Changing a nanobody against ribosome-binding factor A

The target is ribosome-binding factor A from Bacteroidota: MESLRQRKVSRLIQKELSIIFQKQSLGLFGVKFISITIVRVSQDLSVAKVYLSFIDSIENKKDLLIKINKSNSKIRNLLSRNVRSSLKKIPELRFFIDDSFDYYKKINSLLSKNEK

The starting nanobody, numbered sequentially rather than by an antibody scheme: QVQLQESGGGLVMTGGSLRLSCAVSGRTDRIIAMAWFRQAPGKEREFVSGMNLVYERTYSADSVKDRFTISRDKTKNTVYLQMNSLKPEDTAVYYCAAKDSPYTSLPDKPENYNYWGQGTQVTVSS

This is the structural model for those sequences.
């Protein structure tokens, strides 16, 4: 269960990163539409896990994550500028692809098979 | 590197209960899913129950979904399998598995899991 502080920081980071991606994602990554589905911060507020969703082509997700990871320092620097007055310490960012809903729907149709 | 250690297996009578634990240690920051698999003698390893660690969303194989419950203690980096109403056909070696991935999906196939424990024996007698 997240603390009140963790929830406040997660919400702030999600808001500010969404603005950054909206303004920068085409220029940095060549993609218009990146959504943040959730941000989870660590208990000590040192790490923020950022979960991303975007309009899919099979190869674009893998390549996009590579580009985002290469730009991690730049994204974190932009975040720092936006939240400096609100946060004493800016967490390290870790990016993930959120594909859990599509896979979960698929796996429910297959879970009970008995073969051989 | 991630290390998984199961515990809590043993001998139990039909209708009994056991709680399995899986302690997770090492570089766990990219672990996105945890699951339990089991392997009975002469059979292939099969999915039992799993958890997506992002949303703590869980699901279980149909054969156990009303009897087994997966849960997690974030403070201990430990995942549990509560097994109730045990049957002789639940007899197997139970394995804990972890997915180290930037993708949040929760697969039900052994080949999709990066790390495995050594297993703990569960034996259900009549």
């Amino acid at each position: 269960m997240e603390s009140l502080r963790q929830r406040k920081v997660s919400r702030l980071i999600q808001k500010e990163l969404s603005i950054i991606f909206q303004k920068q994602s085409l220029g940095l990554f060549g993609v218009k539409f990146i959504s943040i589905t959730i941000v989870r911060v660590s208990q000590d507020l040192s790490v923020a896990k950022v979960y991303l969703s975007f309009i899919d082509s099979i190869e674009n997700k893998k390549d996009l994550l590579i580009k985002i990871n290469k730009s991690n320092s730049k994204i974190r620097n932009l975040l720092s500028r936006n939240v400096r007055s609100s946060l004493k310490k800016i967490p390290e960012l870790r990016f993930f692809i959120d594909d859990s809903f599509d896979y979960y729907k698929k796996i429910n149709s297959l879970l009970s098979k008995n073969e051989k | 590197q991630v290390q998984l250690q199961e515990s809590g297996g043993g001998l139990v009578m039909t209708g009994g209960s056991l709680r399995l634990s899986c302690a997770v240690s090492g570089r766990t920051d990219r672990i996105i899913a945890m699951a339990w698999f089991r392997q009975a003698p002469g059979k292939e390893r099969e999915f039992v129950s799993g958890m997506n660690l992002v949303y703590e969303r869980t699901y279980s194989a149909d054969s156990v979904k009303d009897r087994f419950t997966i849960s997690r203690d974030k403070t201990k980096n430990t995942v549990y399998l509560q097994m109730n109403s045990l049957k002789p056909e639940d007899t197997a070696v139970y394995y804990c598995a972890a997915k180290d991935s930037p993708y949040t999906s929760l697969p039900d196939k052994p080949e999709n899991y990066n790390y495995w424990g050594q297993g703990t024996q569960v034996t259900v007698s009549s």

All structures and outcomes here are computed predictions about the binding interface, not measurements.

Binder Y55, in CDR2, hydrogen-bonds to target T37 and D98 and rests against I38 and D98. Does Y55→A retain less predicted affinity than the starting design? Prediction: yes, much less. No reliable binding pose emerges, probably because alanine lacks both the ring and the hydroxyl that make those contacts.

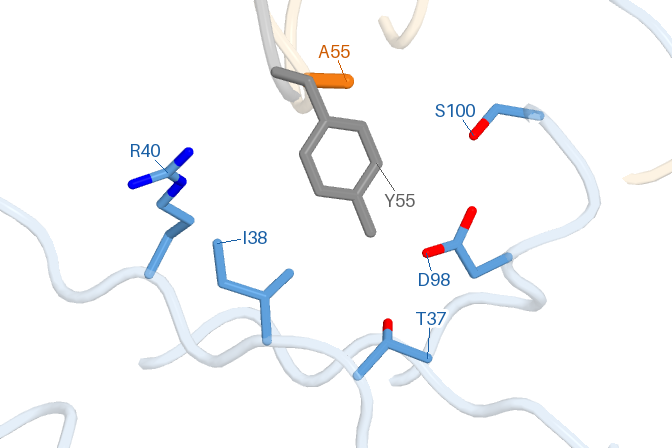
Y55→A overlaid on the earlier pose near target T37, I38 and D98, with the old side chain gray, the new one orange and target residues blue. Each close-up shows one of several predicted models, with close polar atoms joined by dashes; some don't hold up in repeat predictions, and the text doesn't count them.

Binder N112, in CDR3, has no steady contact with the target. Does N112→Y compromise binding? Prediction: no, it strengthens it, and this design becomes the current lead. The tyrosine makes no steady contact either, and binder Y59 loses touch with target I107, so the contacts don't explain the gain.

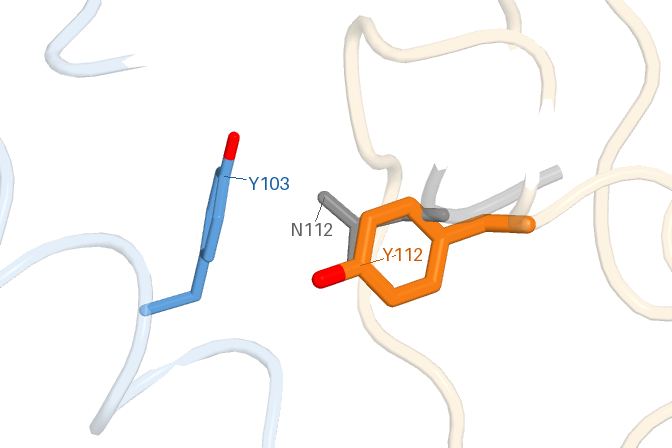
N112→Y beside target Y103.

Binder L106, also in CDR3, only grazes target Y103. What is the net effect of L106→R? Prediction: a large loss in binding, with no dependable pose. So light a contact hardly accounts for this, though a charged side chain may disturb the loop.

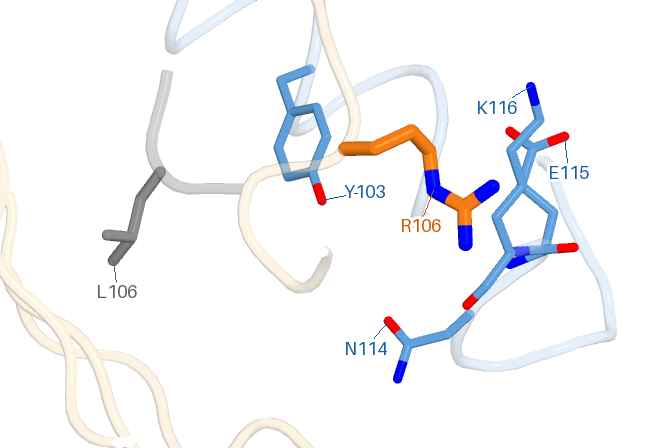
L106→R overlaid on the earlier pose near target Y103, N114 and E115.

Binder S105, in CDR3, hydrogen-bonds to target D99 through both backbone and side chain, and lies against target Y103. How does S105→T change binding? Prediction: it erodes it severely, leaving the placement uncertain. Threonine keeps the hydroxyl, so its extra methyl group may crowd the site or strain the backbone.

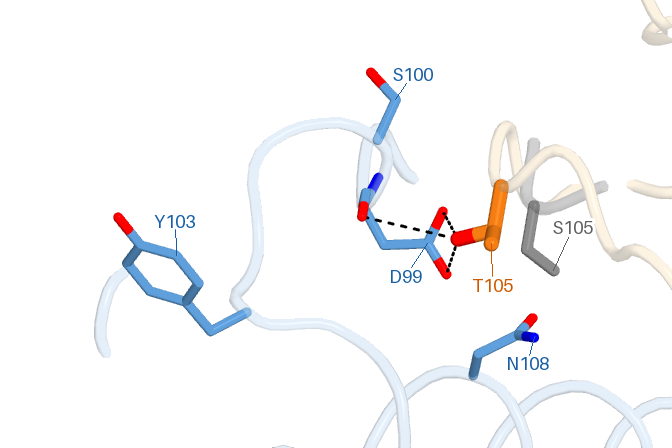
S105→T with target D99, S100 and Y103.

Binder I32, in CDR1, sits against target F96. What happens to binding with I32→V? Prediction: it improves, and the mutation joins N112→Y in the current lead. Valine still meets F96. The smaller hydrophobic group may fit more comfortably, but the contacts show no difference.

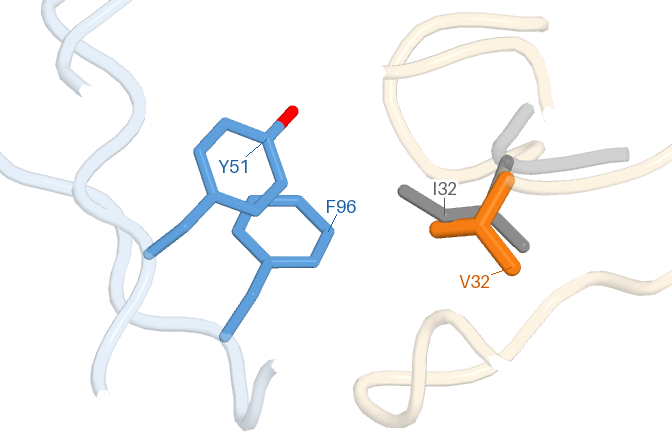
I32→V with target Y51 and F96.

In this updated lead, binder L106 still just brushes target Y103. Does L106→R retain less predicted affinity here? Prediction: yes, far less. The pose is again unresolved, so valine at binder position 32 does not make arginine acceptable.

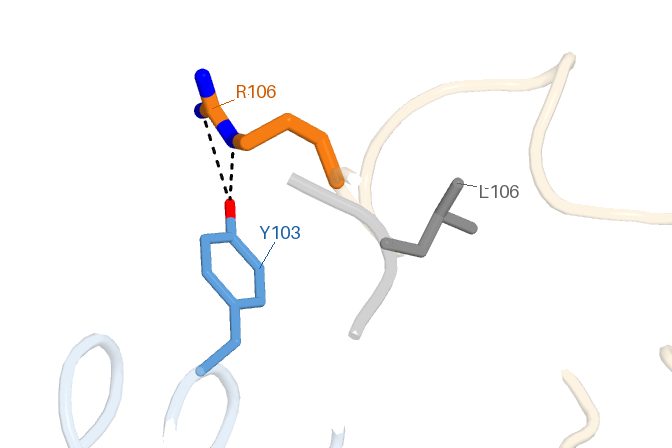
L106→R beside target Y103.

Asparagine is a smaller, uncharged replacement for that same lightly touching leucine. Does L106→N compromise binding? Prediction: yes, badly, and the nanobody has no convincing placement. Charge and length alone therefore seem insufficient explanations; losing hydrophobic character may be what matters.

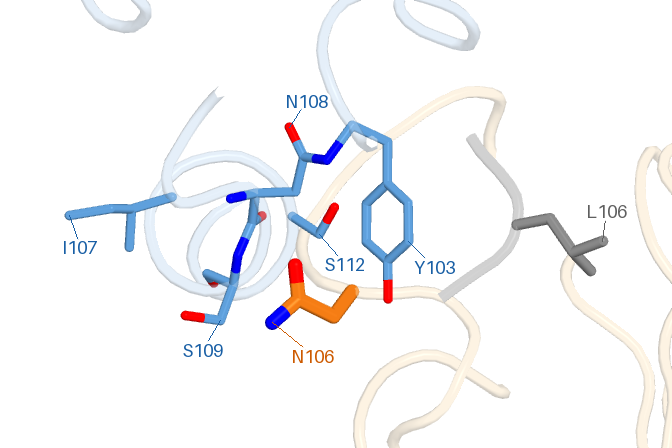
L106→N overlaid on the earlier pose near target Y103, I107 and N108.

Binder T104, in CDR3, pairs backbone to backbone with target I97, hydrogen-bonds to D98 and D99, and nestles against Y51 and D98. What is the net effect of T104→K? Prediction: a large loss in binding, without a trustworthy pose. Nearby aspartates might seem to invite lysine, but its long chain probably cannot reproduce threonine's close fit and short-range hydrogen bonds.

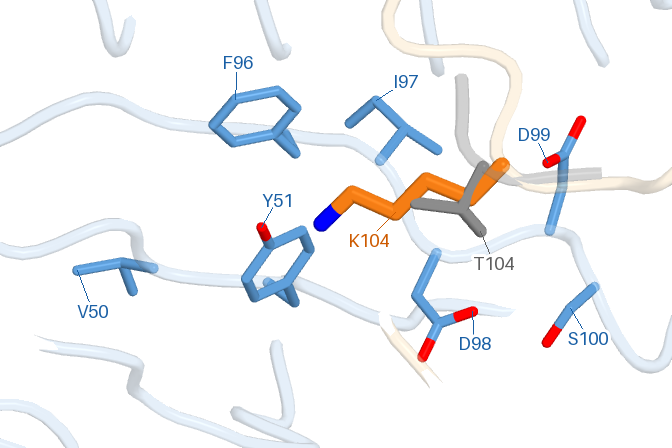
T104→K overlaid on the earlier pose near target Y51, I97, D98 and D99.

Back in CDR2, binder Y55 still engages target T37, I38 and D98. How does Y55→M change binding? Prediction: it erodes it, and the lead stays. Methionine touches T37 but loses both hydrogen bonds and the I38 contact. It fares better than alanine did, suggesting that bulk supplies part of what tyrosine offers.

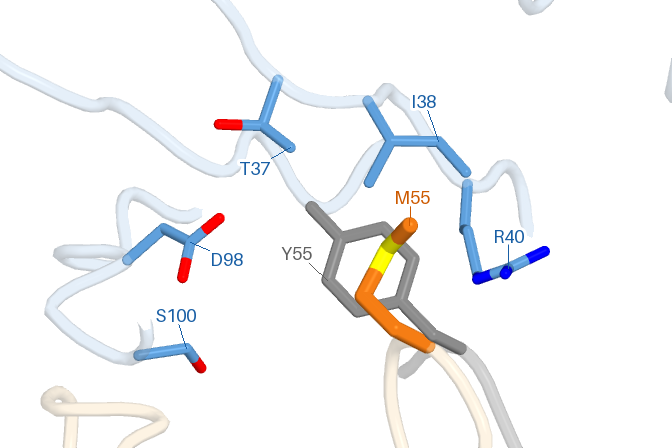
Y55→M with target T37, I38 and D98.

The binder has its own Y103, in CDR3, which lies against target I97 and D99. What happens to binding with Y103→D? Prediction: it gets much weaker, and no clear pose remains. Aspartate removes the ring and brings a negative charge near D99, both plausibly costly.

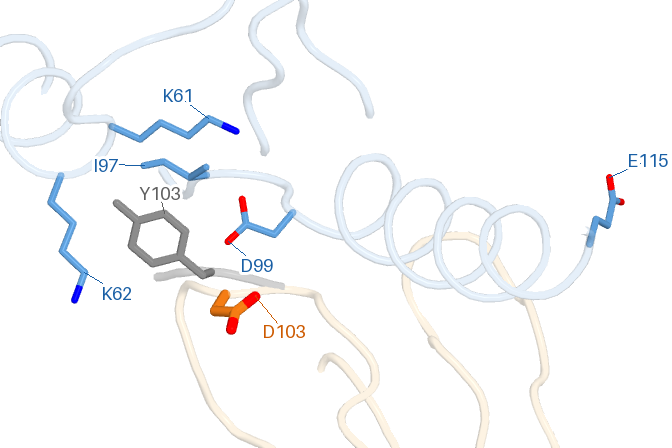
Binder Y103→D with target K61, K62, I97 and D99.

Binder L106, with its glancing contact to target Y103, can also be swapped for another nonpolar residue. Does L106→M retain less predicted affinity than the current lead? Prediction: no, about the same, so leucine stays. Methionine grazes that tyrosine too, while binder Y55 loses contact with target I38. Together with arginine and asparagine, this suggests a preference for hydrophobic side chains, perhaps to support the loop.

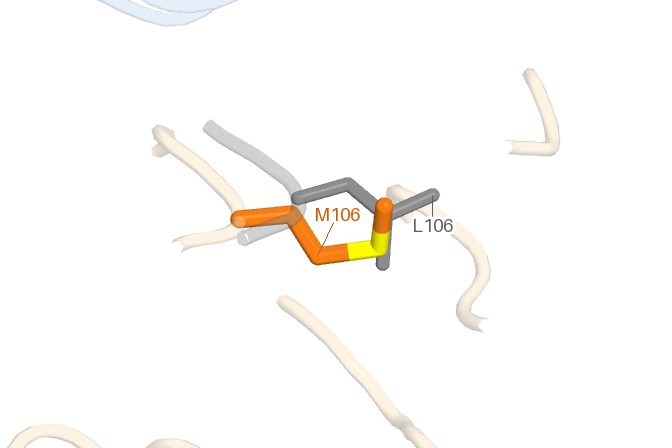
L106→M, with no target residue close enough to be drawn.

Binder Y112 still has no steady partner on the target. Does Y112→G compromise binding? Prediction: yes, severely, with no settled pose. Direct contacts offer no explanation. Tyrosine beats asparagine and glycine falls far behind, so a large side chain may steady CDR3 where glycine loosens it.

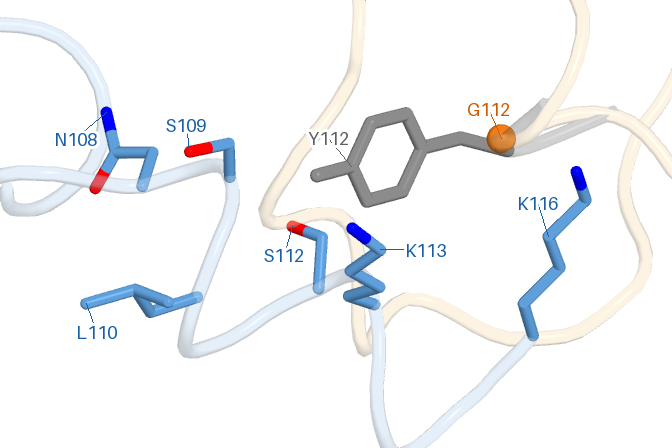
Y112→G overlaid on the earlier pose near target S109, L110 and K113.

Binder Y103 rests against target I97 and D99. What is the net effect of Y103→F, which removes only its hydroxyl? Prediction: a net gain in binding, making this the current lead. The ring keeps both contacts and adds target I58, K61, K62 and L65, while binder S105 gains a contact with target S100. In exchange, binder Y55 loses its hydrogen bond to target D98, and binder T104 loses its packing against D98 and its hydrogen bond to the D99 backbone. The less polar ring probably settles better among the hydrophobic residues and lysine stems.

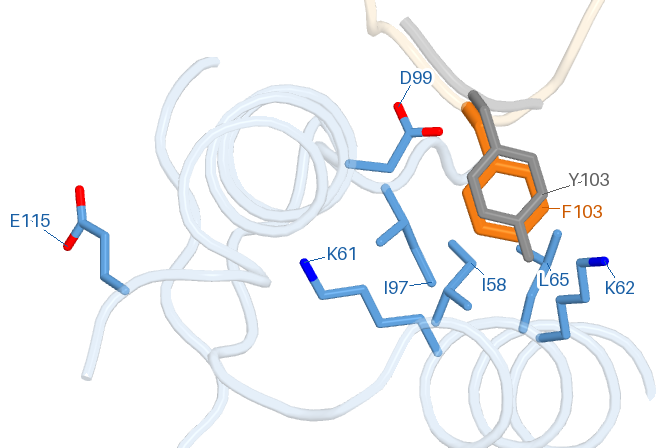
Binder Y103→F with target I58, K61, K62, L65 and I97.

Binder F103 now touches target I58, K61, K62, L65, I97 and D99. How does F103→N change binding? Prediction: it erodes it sharply, and the pose becomes unreliable. A small polar amide likely suits this largely nonpolar pocket poorly, even without aspartate's charge.

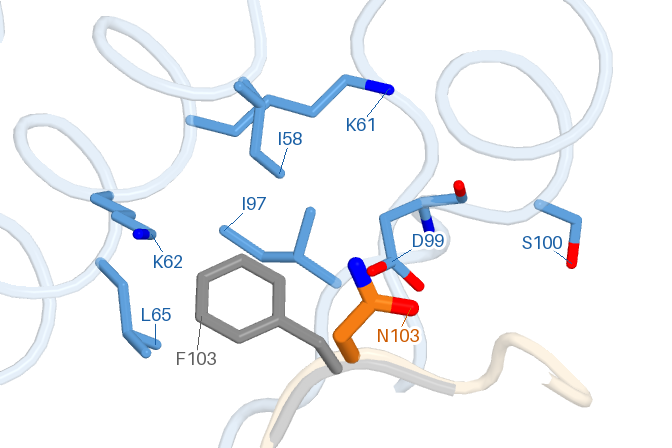
F103→N overlaid on the earlier pose near target I58, L65 and I97.

With F103 in the lead, binder L106 remains in faint contact with target Y103. What happens to binding with L106→R now? Prediction: it gets much weaker, once more without a credible pose. The repeated result suggests the problem belongs to this position, whichever lead carries it.

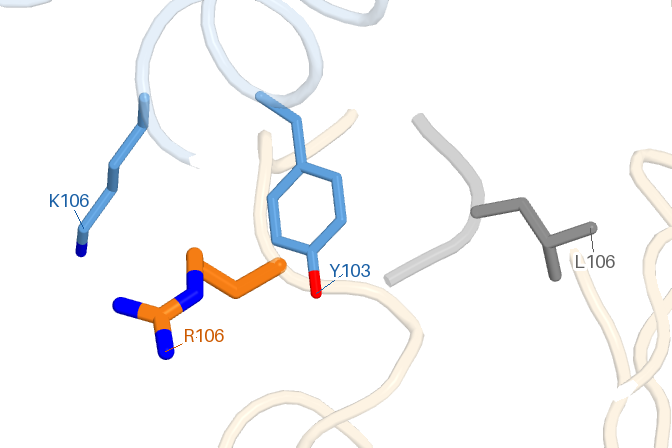
L106→R overlaid on the earlier pose near target Y103 and K106.

Leucine offers a nonpolar alternative to binder F103, which sits between target I97 and the helix bearing L65. Does F103→L retain less predicted affinity? Prediction: yes, much less, and no firm placement is found. Hydrophobicity alone seems insufficient. Only tyrosine and phenylalanine hold a pose here, pointing to a need for a broad, flat ring.

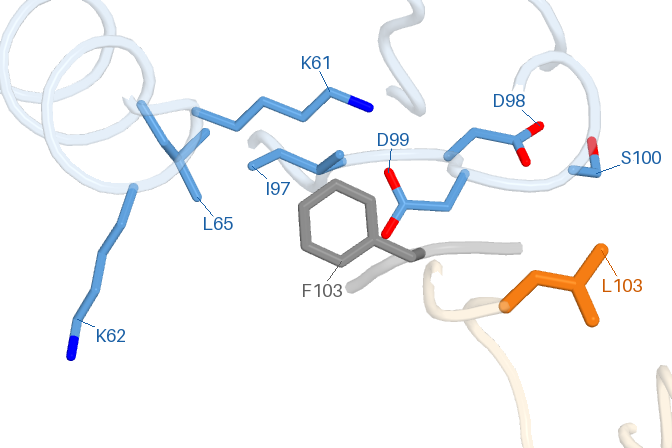
F103→L with target K61, K62, L65 and I97.

Binder P107, in CDR3, leans against target Y103. Does P107→W compromise binding? Prediction: yes, it weakens, and proline stays. Tryptophan keeps that contact and reaches target K106, but the pose shifts. Binder Y55 regains its hydrogen bond to target D98, and binder T104 its packing there. However, binder F103 loses target L65, binder S105 loses target S100, and binder D108 loses a backbone hydrogen bond to target Y103. The added bulk, or the loss of proline's rigidity, may unseat the loop.

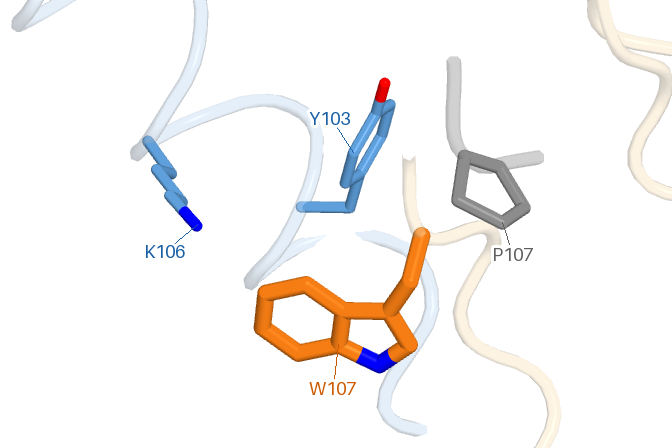
P107→W with target Y103 and K106.

Binder S105 now hydrogen-bonds to target D99 and lies against D99 and S100. What is the net effect of S105→R? Prediction: a large loss in binding, with the pose left undetermined. Arginine could in principle pair with aspartate, but like threonine it is bigger than serine, and room appears scarce.

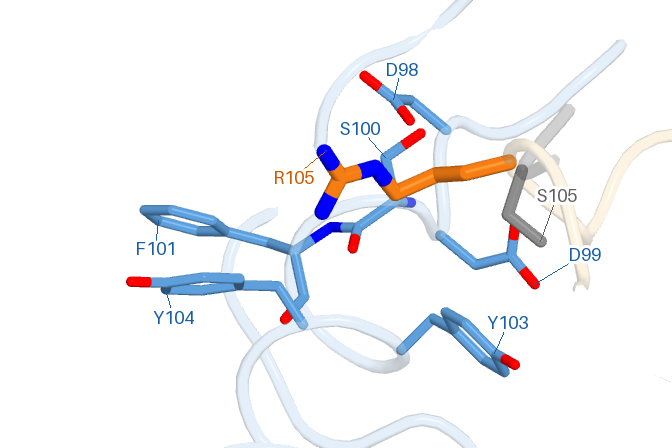
S105→R overlaid on the earlier pose near target D99, S100 and Y103.

The best design overall carries I32→V, Y103→F and N112→Y. It is predicted to bind far better than the start, with moderate confidence in the modelled interface. Its sequence is: QVQLQESGGGLVMTGGSLRLSCAVSGRTDRIVAMAWFRQAPGKEREFVSGMNLVYERTYSADSVKDRFTISRDKTKNTVYLQMNSLKPEDTAVYYCAAKDSPFTSLPDKPEYYNYWGQGTQVTVSS

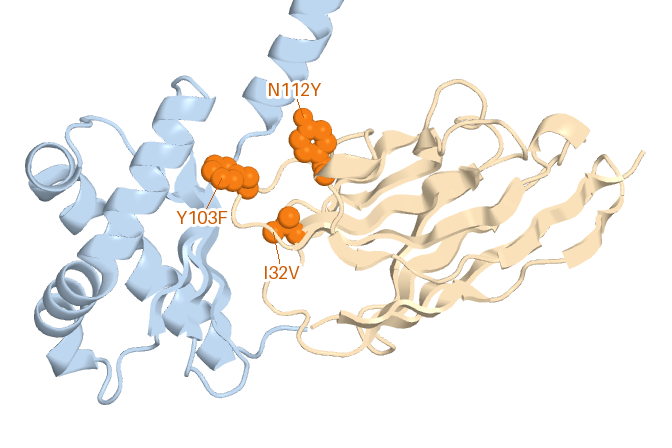
The final complex, with the target pale blue, the binder pale orange and the side chains that differ from the start as orange spheres.

So what does this target want? The predictions favor a CDR3 whose backbone pairs with target I97 through binder P102 and T104. Position 103 needs an aromatic ring, preferably phenylalanine, to sit among target I58, K61, K62, L65 and I97. Next to it, the small hydroxyl-bearing T104 and S105 hydrogen-bond to target D98 and D99, while binder P107 and D108 engage target Y103.

Outside CDR3, the predictions favor tyrosine at binder position 55, against target T37 and I38, and valine at 32, against target F96. Binder D29 forms a salt bridge with target R94, and binder V54 meets target R40 and Y51, though neither is varied here. Two positions with little direct contact also matter: 106 does best with leucine or methionine, and 112 with tyrosine.

The changes to avoid, on these predictions, are losing the ring at binder 55 or 103, enlarging 104, 105 or 107, making 106 polar, and putting glycine at 112. Even beside the target's aspartates, a close fit appears to count for more than an opposite charge.